# Fitting a nanobody to a nucleotidyltransferase domain

A methionine on a short loop between helices marks this site on a nucleotidyltransferase domain-containing protein from a Planctomycetota bacterium. Every structure and binding verdict here comes from computation rather than measurement.

Target: MEARTCSGCSPDDGRPEGESMKTLQRAKTIRAKDRKLLEECKGIIRKHLPDATVLLYGSVARGTQEPYSDYDLAVLTERSLSATEEERIHDALYDLELDRGVVICALFFSTNEWSTPLHQAMPLHRSIEEDGILL

Starting nanobody: QVQLQESGGGLVQAGGSLRLSCAASGRINSDTVIAWFRQTPGKEREFVAAIQLGEDTTLYADSVKGRLTISRGNAKNTVSLQMNVLKPDDTAVYYCAAAQLRRRRLHVYWGQGTQVTVSS

The predicted pose of the binder on its target:
Amino acid sequence: MEARTCSGCSPDDGRPEGESMKTLQRAKTIRAKDRKLLEECKGIIRKHLPDATVLLYGSVARGTQEPYSDYDLAVLTERSLSATEEERIHDALYDLELDRGVVICALFFSTNEWSTPLHQAMPLHRSIEEDGILL
Amino acid sequence: QVQLQESGGGLVQAGGSLRLSCAASGRINSDTVIAWFRQTPGKEREFVAAIQLGEDTTLYADSVKGRLTISRGNAKNTVSLQMNVLKPDDTAVYYCAAAQLRRRRLHVYWGQGTQVTVSS
């Protein structure tokens, strides 16, 4: 079975590289209900991965979401996760999806993988660098 | 799932130009990134440039910006690296790479490499 592909993982270009990433507290584009949901997502993820960095990207991060837009998350960890570890977190997030009627797409990367030039060239990486919000 | 074949390497005098080509085949889609790396003996592969096939968005290493240009080639799934004002420091084996995010993982495929030698 193939993994579910997240919608909204398109590149967003035109912004200078190297700008500091906003935190959730400073992000003006985030609605109050989304802020609460995102804190819940962070809590679930951090329960399994206490040291993970959780980043929001995509249309919700930009404030351009349509109704039922996905919540796109990138989770950075010091080490690579096994498929079993990832699935446990996906299962926990799925419970939240059902309870709130939303779609939450999480991708997991090690920091070593994240820092490579090939990863940096991917449209996803540029989108996160340009519009990402640190949760 | 992706095969890559480089061509266009060779010997050139400093200040000269070369055009490298990379032909990609197999499971190629518009989200695929094609990149060039280079390697000198005793060092790790160094990123040179990348292009994303669907949007033609490019990324360059600072050391080559302004002298090297990555672009789509004339043939389907072909990418070119135009190399101008070559310096002896550009001497290396140049590798083409393809990267795809599949099943939530980054997959990287490499070509065999083509030698570029820049003489003084």

Numbering is sequential along each chain. The methionine, target M122, lies in a largely hydrophobic stretch from P117 to L124, while another target helix presents E86, E87 and H90. Each mutant is compared with the parent, the best design so far.

## 1. Positions 97 and 103

Q: Neither A97 nor R103 in the binder's CDR3 keeps a steady target contact. What follows from A to N at position 97 and R to N at position 103?

A: Predicted binding is weaker, and the parent stays. No reliable pose emerges, so contacts cannot explain the loss. Either residue might support the loop's shape.

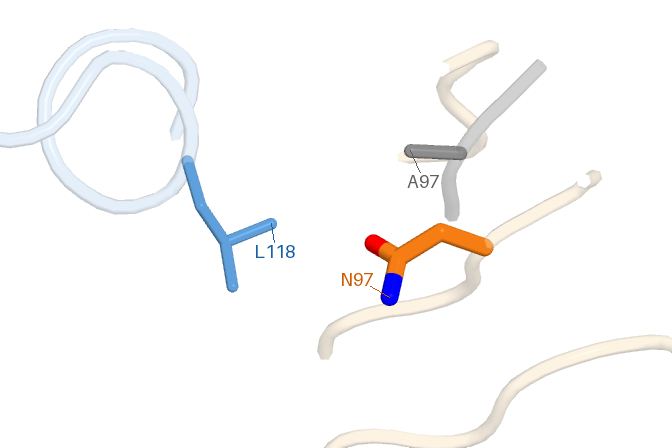
A to N at position 97 near target L118, with the old side chain gray, the new one orange and the target blue. Throughout, dashed lines are the polar contacts of just the one model drawn; only those that persist from model to model count as bonds in the text.

## 2. Positions 33 and 52

Q: In CDR1, V33 rests against target A121 and M122; in CDR2, Q52 meets target P123. What do V to W at position 33 and Q to V at position 52 do?

A: The pair is predicted to be harmless, but is not kept. W33 now meets target M122 and P123, and V52 stays on P123. The pose shifts, perhaps making room for the tryptophan.

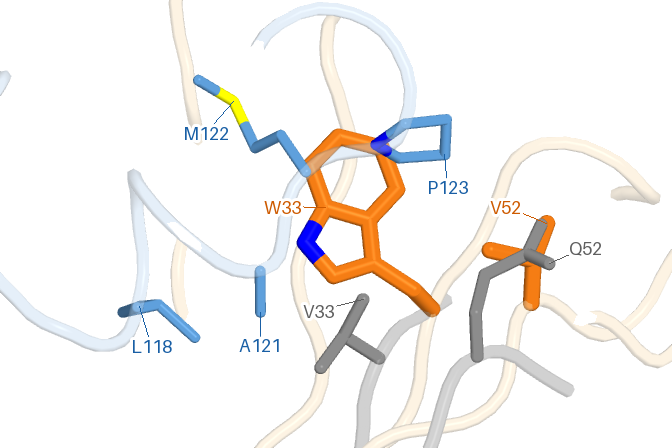
V to W at position 33 and Q to V at position 52, with target L118, A121, M122 and P123.

## 3. Positions 59 and 104

Q: CDR2's L59 touches target A121. CDR3's R104 forms a salt bridge with target E87, hydrogen-bonds to H90 and lies against H90 and L107. How do L to H at position 59 and R to L at position 104 fare?

A: Predicted affinity is lower. In a shifted pose, H59 touches target A121 and R126, while L104 keeps only target L107. Losing arginine's polar contacts is a plausible cause, though the histidine may contribute.

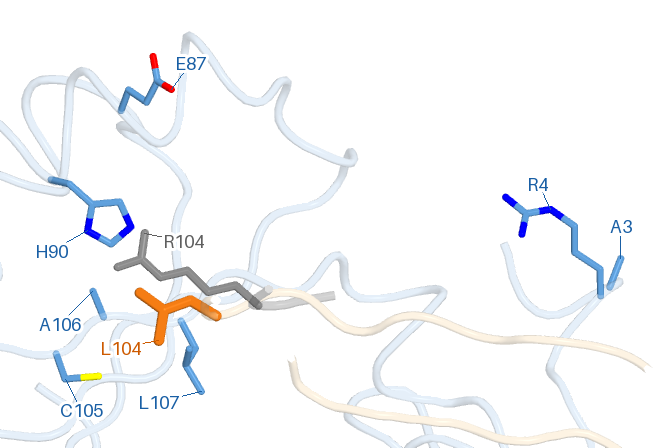
R to L at position 104, with target E87, H90 and L107.

## 4. Positions 52 and 105

Q: Binder Q52 contacts target P123, and CDR3's R105 pairs with target E86. What about Q to Y at position 52 and R to K at position 105?

A: Predicted binding is about the same, so the parent remains. Although the pose moves, Y52 still meets the proline and K105 preserves the salt bridge, suggesting that either positive side chain can serve.

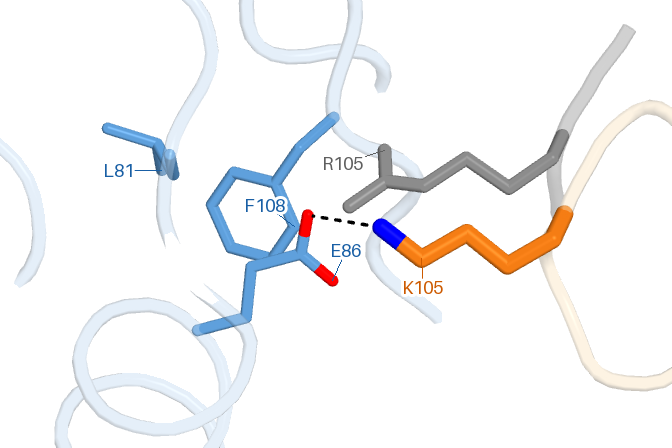
R to K at position 105, with target L81, E86 and F108.

## 5. Positions 55 and 101

Q: CDR2's E55 has no stable contact, and CDR3's L101 only grazes target L107, F109, M122 and L124. What comes of E to M at position 55 and L to P at position 101?

A: The predicted effect is strongly negative, and the mutant cannot be placed with confidence. Proline restricts the backbone and may distort CDR3, but its effect is not isolated.

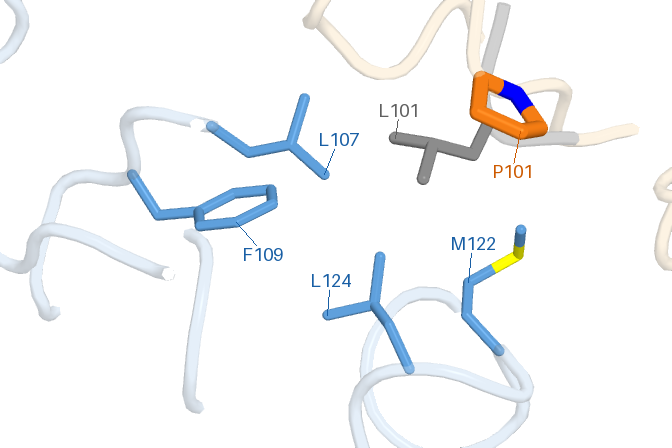
L to P at position 101, with target L107, F109, M122 and L124.

## 6. Positions 101 and 103

Q: Binder L101 skims that same hydrophobic patch, while binder R103 has no regular partner. What happens with L to K at position 101 and R to G at position 103?

A: This combination is predicted to be harmful, and its pose is uncertain. Lysine may bring a charge into nonpolar surroundings, and glycine may loosen the loop.

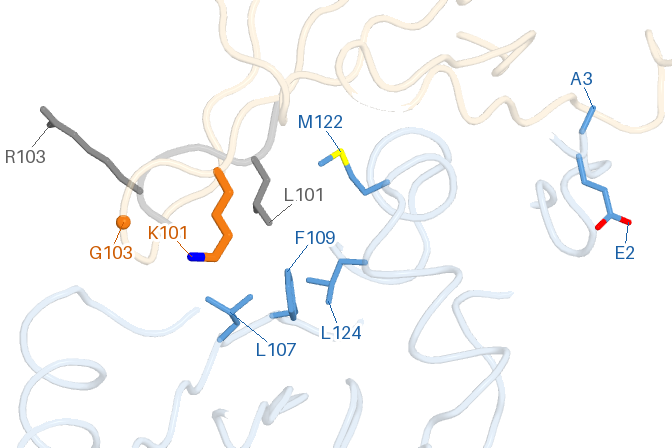
L to K at position 101 and R to G at position 103, with target L107, F109, M122 and L124.

## 7. Positions 31 and 99

Q: CDR1's D31 brushes target M122, and CDR3's A99 sits against target L118. What do D to F at position 31 and A to L at position 99 bring?

A: Predicted binding is weaker, with no dependable pose to inspect. Leucine might crowd a space that alanine fits, although the phenylalanine could also be responsible.

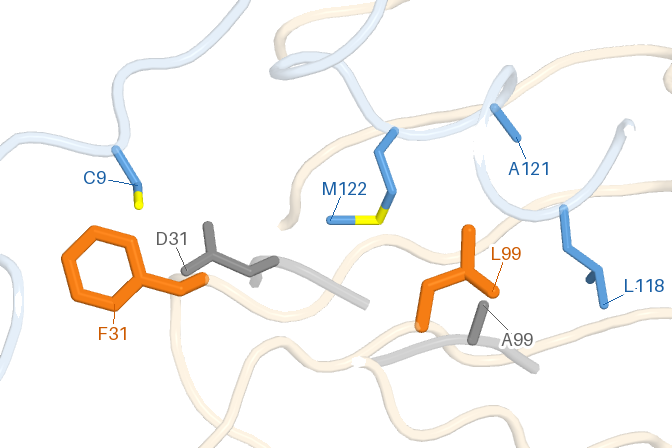
A to L at position 99 and D to F at position 31, with target L118, A121 and M122.

## 8. Positions 31 and 100

Q: Binder D31 and CDR3's Q100 both lightly touch target M122. How does the design respond to D to I at position 31 and Q to V at position 100?

A: Predicted affinity drops. The pose shifts, and neither new residue holds a target contact. The added hydrophobic surface apparently finds nothing to cover.

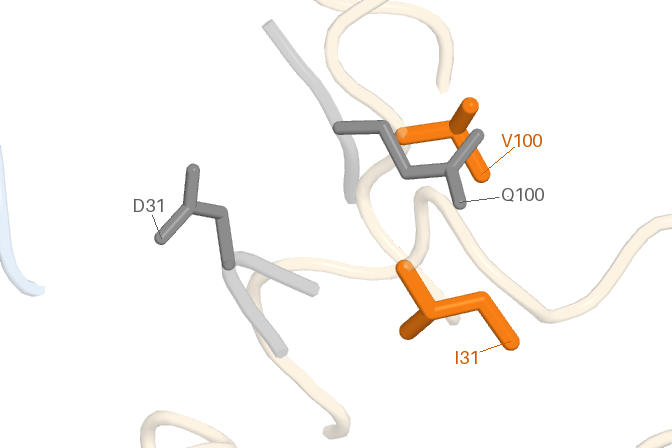
D to I at position 31 and Q to V at position 100, with the parent laid onto the new pose and no target residue close enough to draw.

## 9. Positions 59 and 99

Q: Binder L59 leans on target A121, and binder A99 on target L118. What results from L to G at position 59 and A to Y at position 99?

A: Predicted binding is far weaker, and no convincing pose appears. Glycine removes a contacting side chain, while tyrosine again adds bulk at position 99. Either could account for the loss.

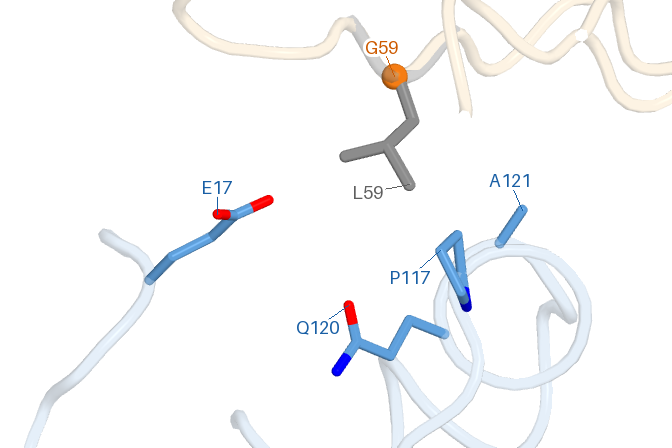
L to G at position 59, laid onto the parent's pose, with target P117, Q120 and A121.

## 10. Positions 52 and 101

Q: The parent is still the starting design, with Q52 on target P123 and L101 just reaching target L107, F109, M122 and L124. What about Q to N at position 52 and L to F at position 101?

A: Predicted affinity is higher, and this mutant becomes the parent. N52 retains the proline contact, while F101 settles against target L107 and F109. The aromatic ring probably fills this hydrophobic patch more fully, though the asparagine may share the credit.

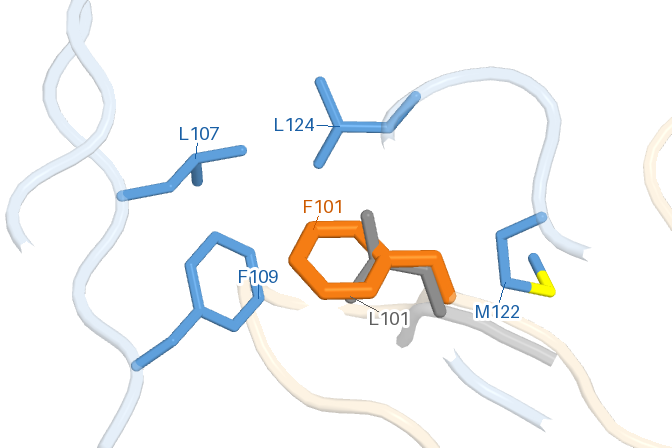
L to F at position 101, with target L107, F109, M122 and L124.

## 11. Positions 33 and 54

Q: Binder V33 touches target A121 and M122, while CDR2's G54 has no lasting contact. What follows from V to A at position 33 and G to L at position 54?

A: The pair is predicted to be helpful, and both mutations carry forward. A33 keeps valine's partners, L54 reaches target P123, and binder F101 gains target H119. Leucine may supply useful nonpolar contact while alanine permits a closer fit.

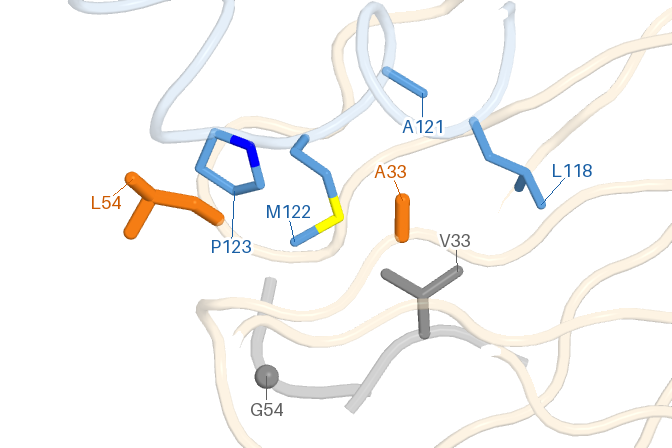
V to A at position 33 and G to L at position 54, with target A121, M122 and P123.

## 12. Positions 31 and 33

Q: Binder D31 grazes target M122 and P123, and binder A33 nestles against target A121 and M122. How do D to E at position 31 and A to G at position 33 fare?

A: Predicted affinity is much lower, so the parent stays. E31 makes the same faint contacts, but G33 only brushes target M122, and binder L59 loses a contact with target C9. The missing methyl group, or glycine's flexibility, is the likelier cause.

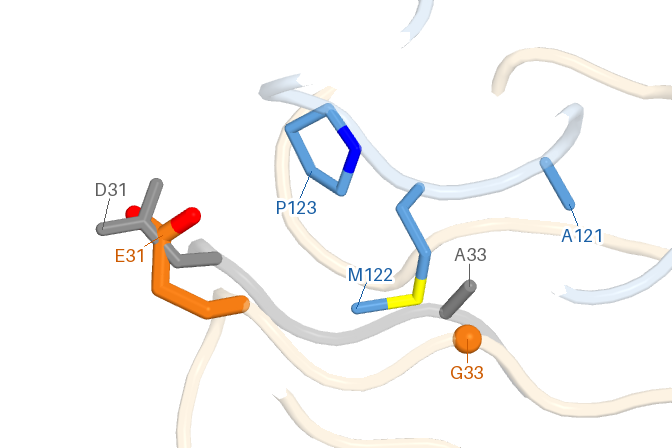
A to G at position 33 and D to E at position 31, with target A121, M122 and P123.

## 13. Positions 30 and 31

Q: In CDR1, S30 skims target P123, and D31 skims target M122 and P123. What do S to N at position 30 and D to E at position 31 do?

A: The predicted effect is neutral, and neither is kept. Both contacts remain light, with E31 also brushing target L124. Since E31 is tolerated here, glycine probably explains the previous mutant's loss.

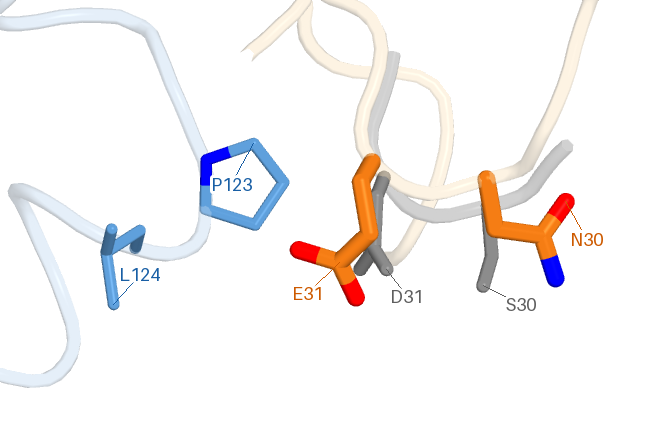
D to E at position 31 and S to N at position 30, with target P123 and L124.

## 14. Positions 33 and 101

Q: Binder A33 contacts target A121 and M122, and binder F101 lies against target F109, H119, M122 and L124. What comes of A to S at position 33 and F to Y at position 101?

A: Predicted binding is weaker. Y101 keeps the ring's partners, and binder L59 gains target Q120. S33 leaves target M122 and hydrogen-bonds to the backbone of target A121, while binder N52 loses its own bond to that backbone. Serine may compete with the asparagine, or either new hydroxyl may be costly to bury.

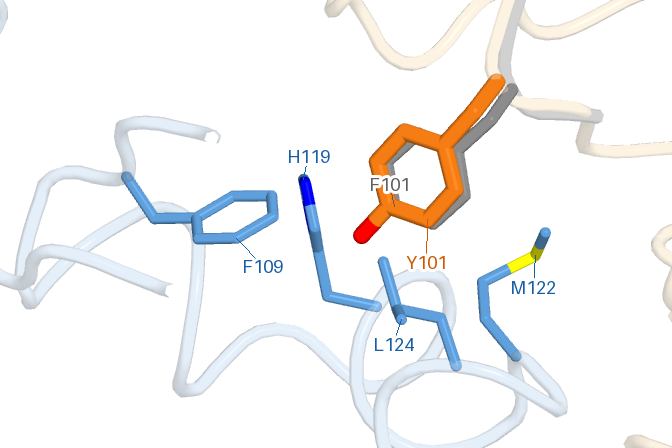
F to Y at position 101, with target F109, H119, M122 and L124.

## 15. Positions 31 and 33

Q: Binder D31 lies at the fringe of target M122 and P123, with binder A33 against target A121 and M122. What happens with D to F at position 31 and A to M at position 33?

A: These mutations are predicted to be very harmful, leaving no trustworthy pose. Methionine may fit poorly, but size alone is a doubtful explanation, since tryptophan is tolerated there in an earlier parent. F31 also appears in mutant 7 and may contribute to both losses.

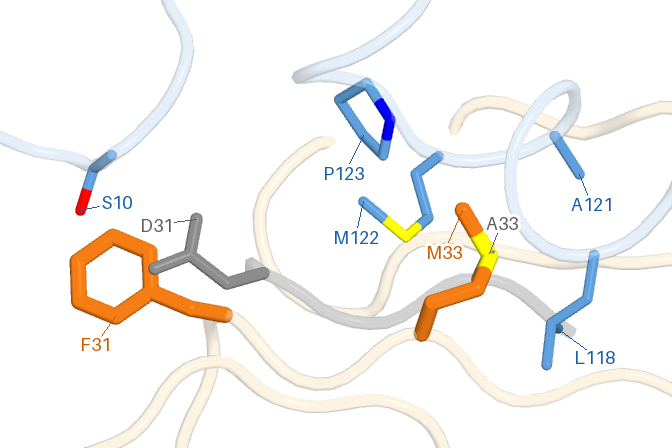
A to M at position 33 and D to F at position 31, with target L118, A121, M122 and P123.

## 16. Positions 32 and 108

Q: CDR1's T32 just reaches target P123, and CDR3's V108 rests on target L118. What about T to A at position 32 and V to T at position 108?

A: The predicted effect is positive, making this the new parent. The pose shifts, and T108 hydrogen-bonds to target H119 while A32 stays peripheral. Binder A35, A99 and F101 gain target L118, M122 and L107 respectively, and binder T58 and L59 release target S10, P11 and D12. Threonine, shaped like valine but carrying a hydroxyl, may favor this seating, though the two mutations are not separated.

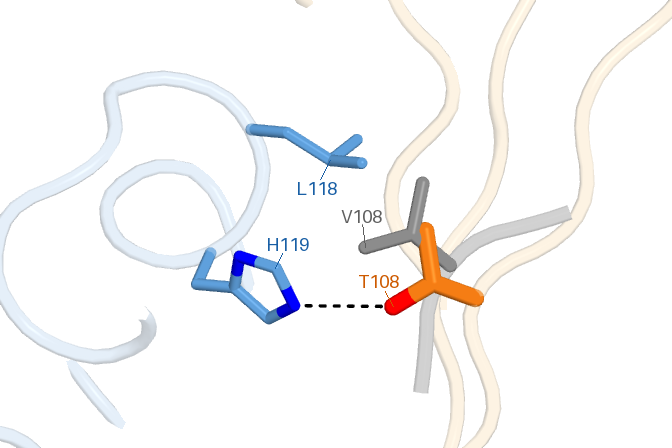
V to T at position 108, with the parent laid onto the new pose, beside target L118 and H119.

## 17. Positions 31 and 105

Q: Binder D31 brushes target M122 and P123. Binder R105 lies along target A83 and E86, forming a salt bridge with the latter. What results from D to N at position 31 and R to Y at position 105?

A: Predicted affinity is lower, and the parent stands. N31 keeps the light contacts. Y105 touches target E86 without a salt bridge, and binder R104 loses target L107. Given that lysine is tolerated in mutant 4, the missing positive charge is a likely cause.

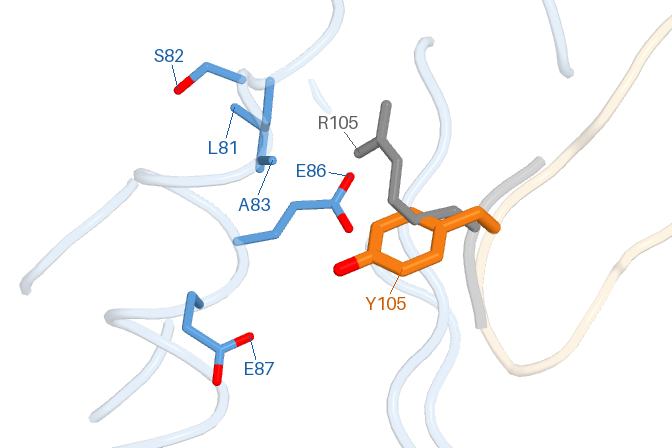
R to Y at position 105, with target A83, E86 and E87.

## The resulting design

The best design overall is mutant 16, whose predicted binding is far stronger than the starting nanobody's. It carries N52, F101, A33, L54, A32 and T108.

Final nanobody: QVQLQESGGGLVQAGGSLRLSCAASGRINSDAAIAWFRQTPGKEREFVAAINLLEDTTLYADSVKGRLTISRGNAKNTVSLQMNVLKPDDTAVYYCAAAQFRRRRLHTYWGQGTQVTVSS

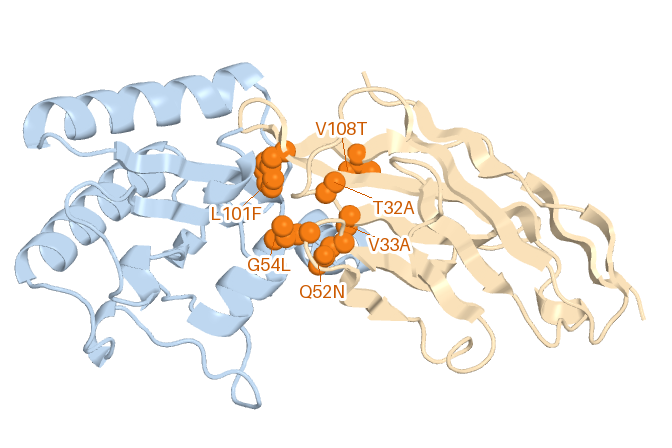
The whole final complex, with the target pale blue, the binder pale orange and side chains that differ from the start as orange spheres.

## What this target wants

The predictions favor close nonpolar packing around target M122. In the confidently modelled final interface, binder F101 covers target L107, F109, M122 and L124, and alanines at binder positions 33, 35 and 99 fit against target L118, A121 and M122. Binder L54 covers target P123. The unchanged binder F37, F47 and L106 meet target L118, P117 and M122 respectively.

Around this core, the predictions favor a few polar partners: binder N52 for the backbone of target A121, binder T108 for target H119, arginine at position 104 beside target H90, and a positive side chain at position 105 for target E86.

They disfavor glycine, serine or methionine at binder position 33, bulk at 99, proline, lysine or tyrosine at 101, and large hydrophobic residues at 31. Because every mutant changes two positions, these preferences are inferences, with the case against glycine at position 33 the best supported.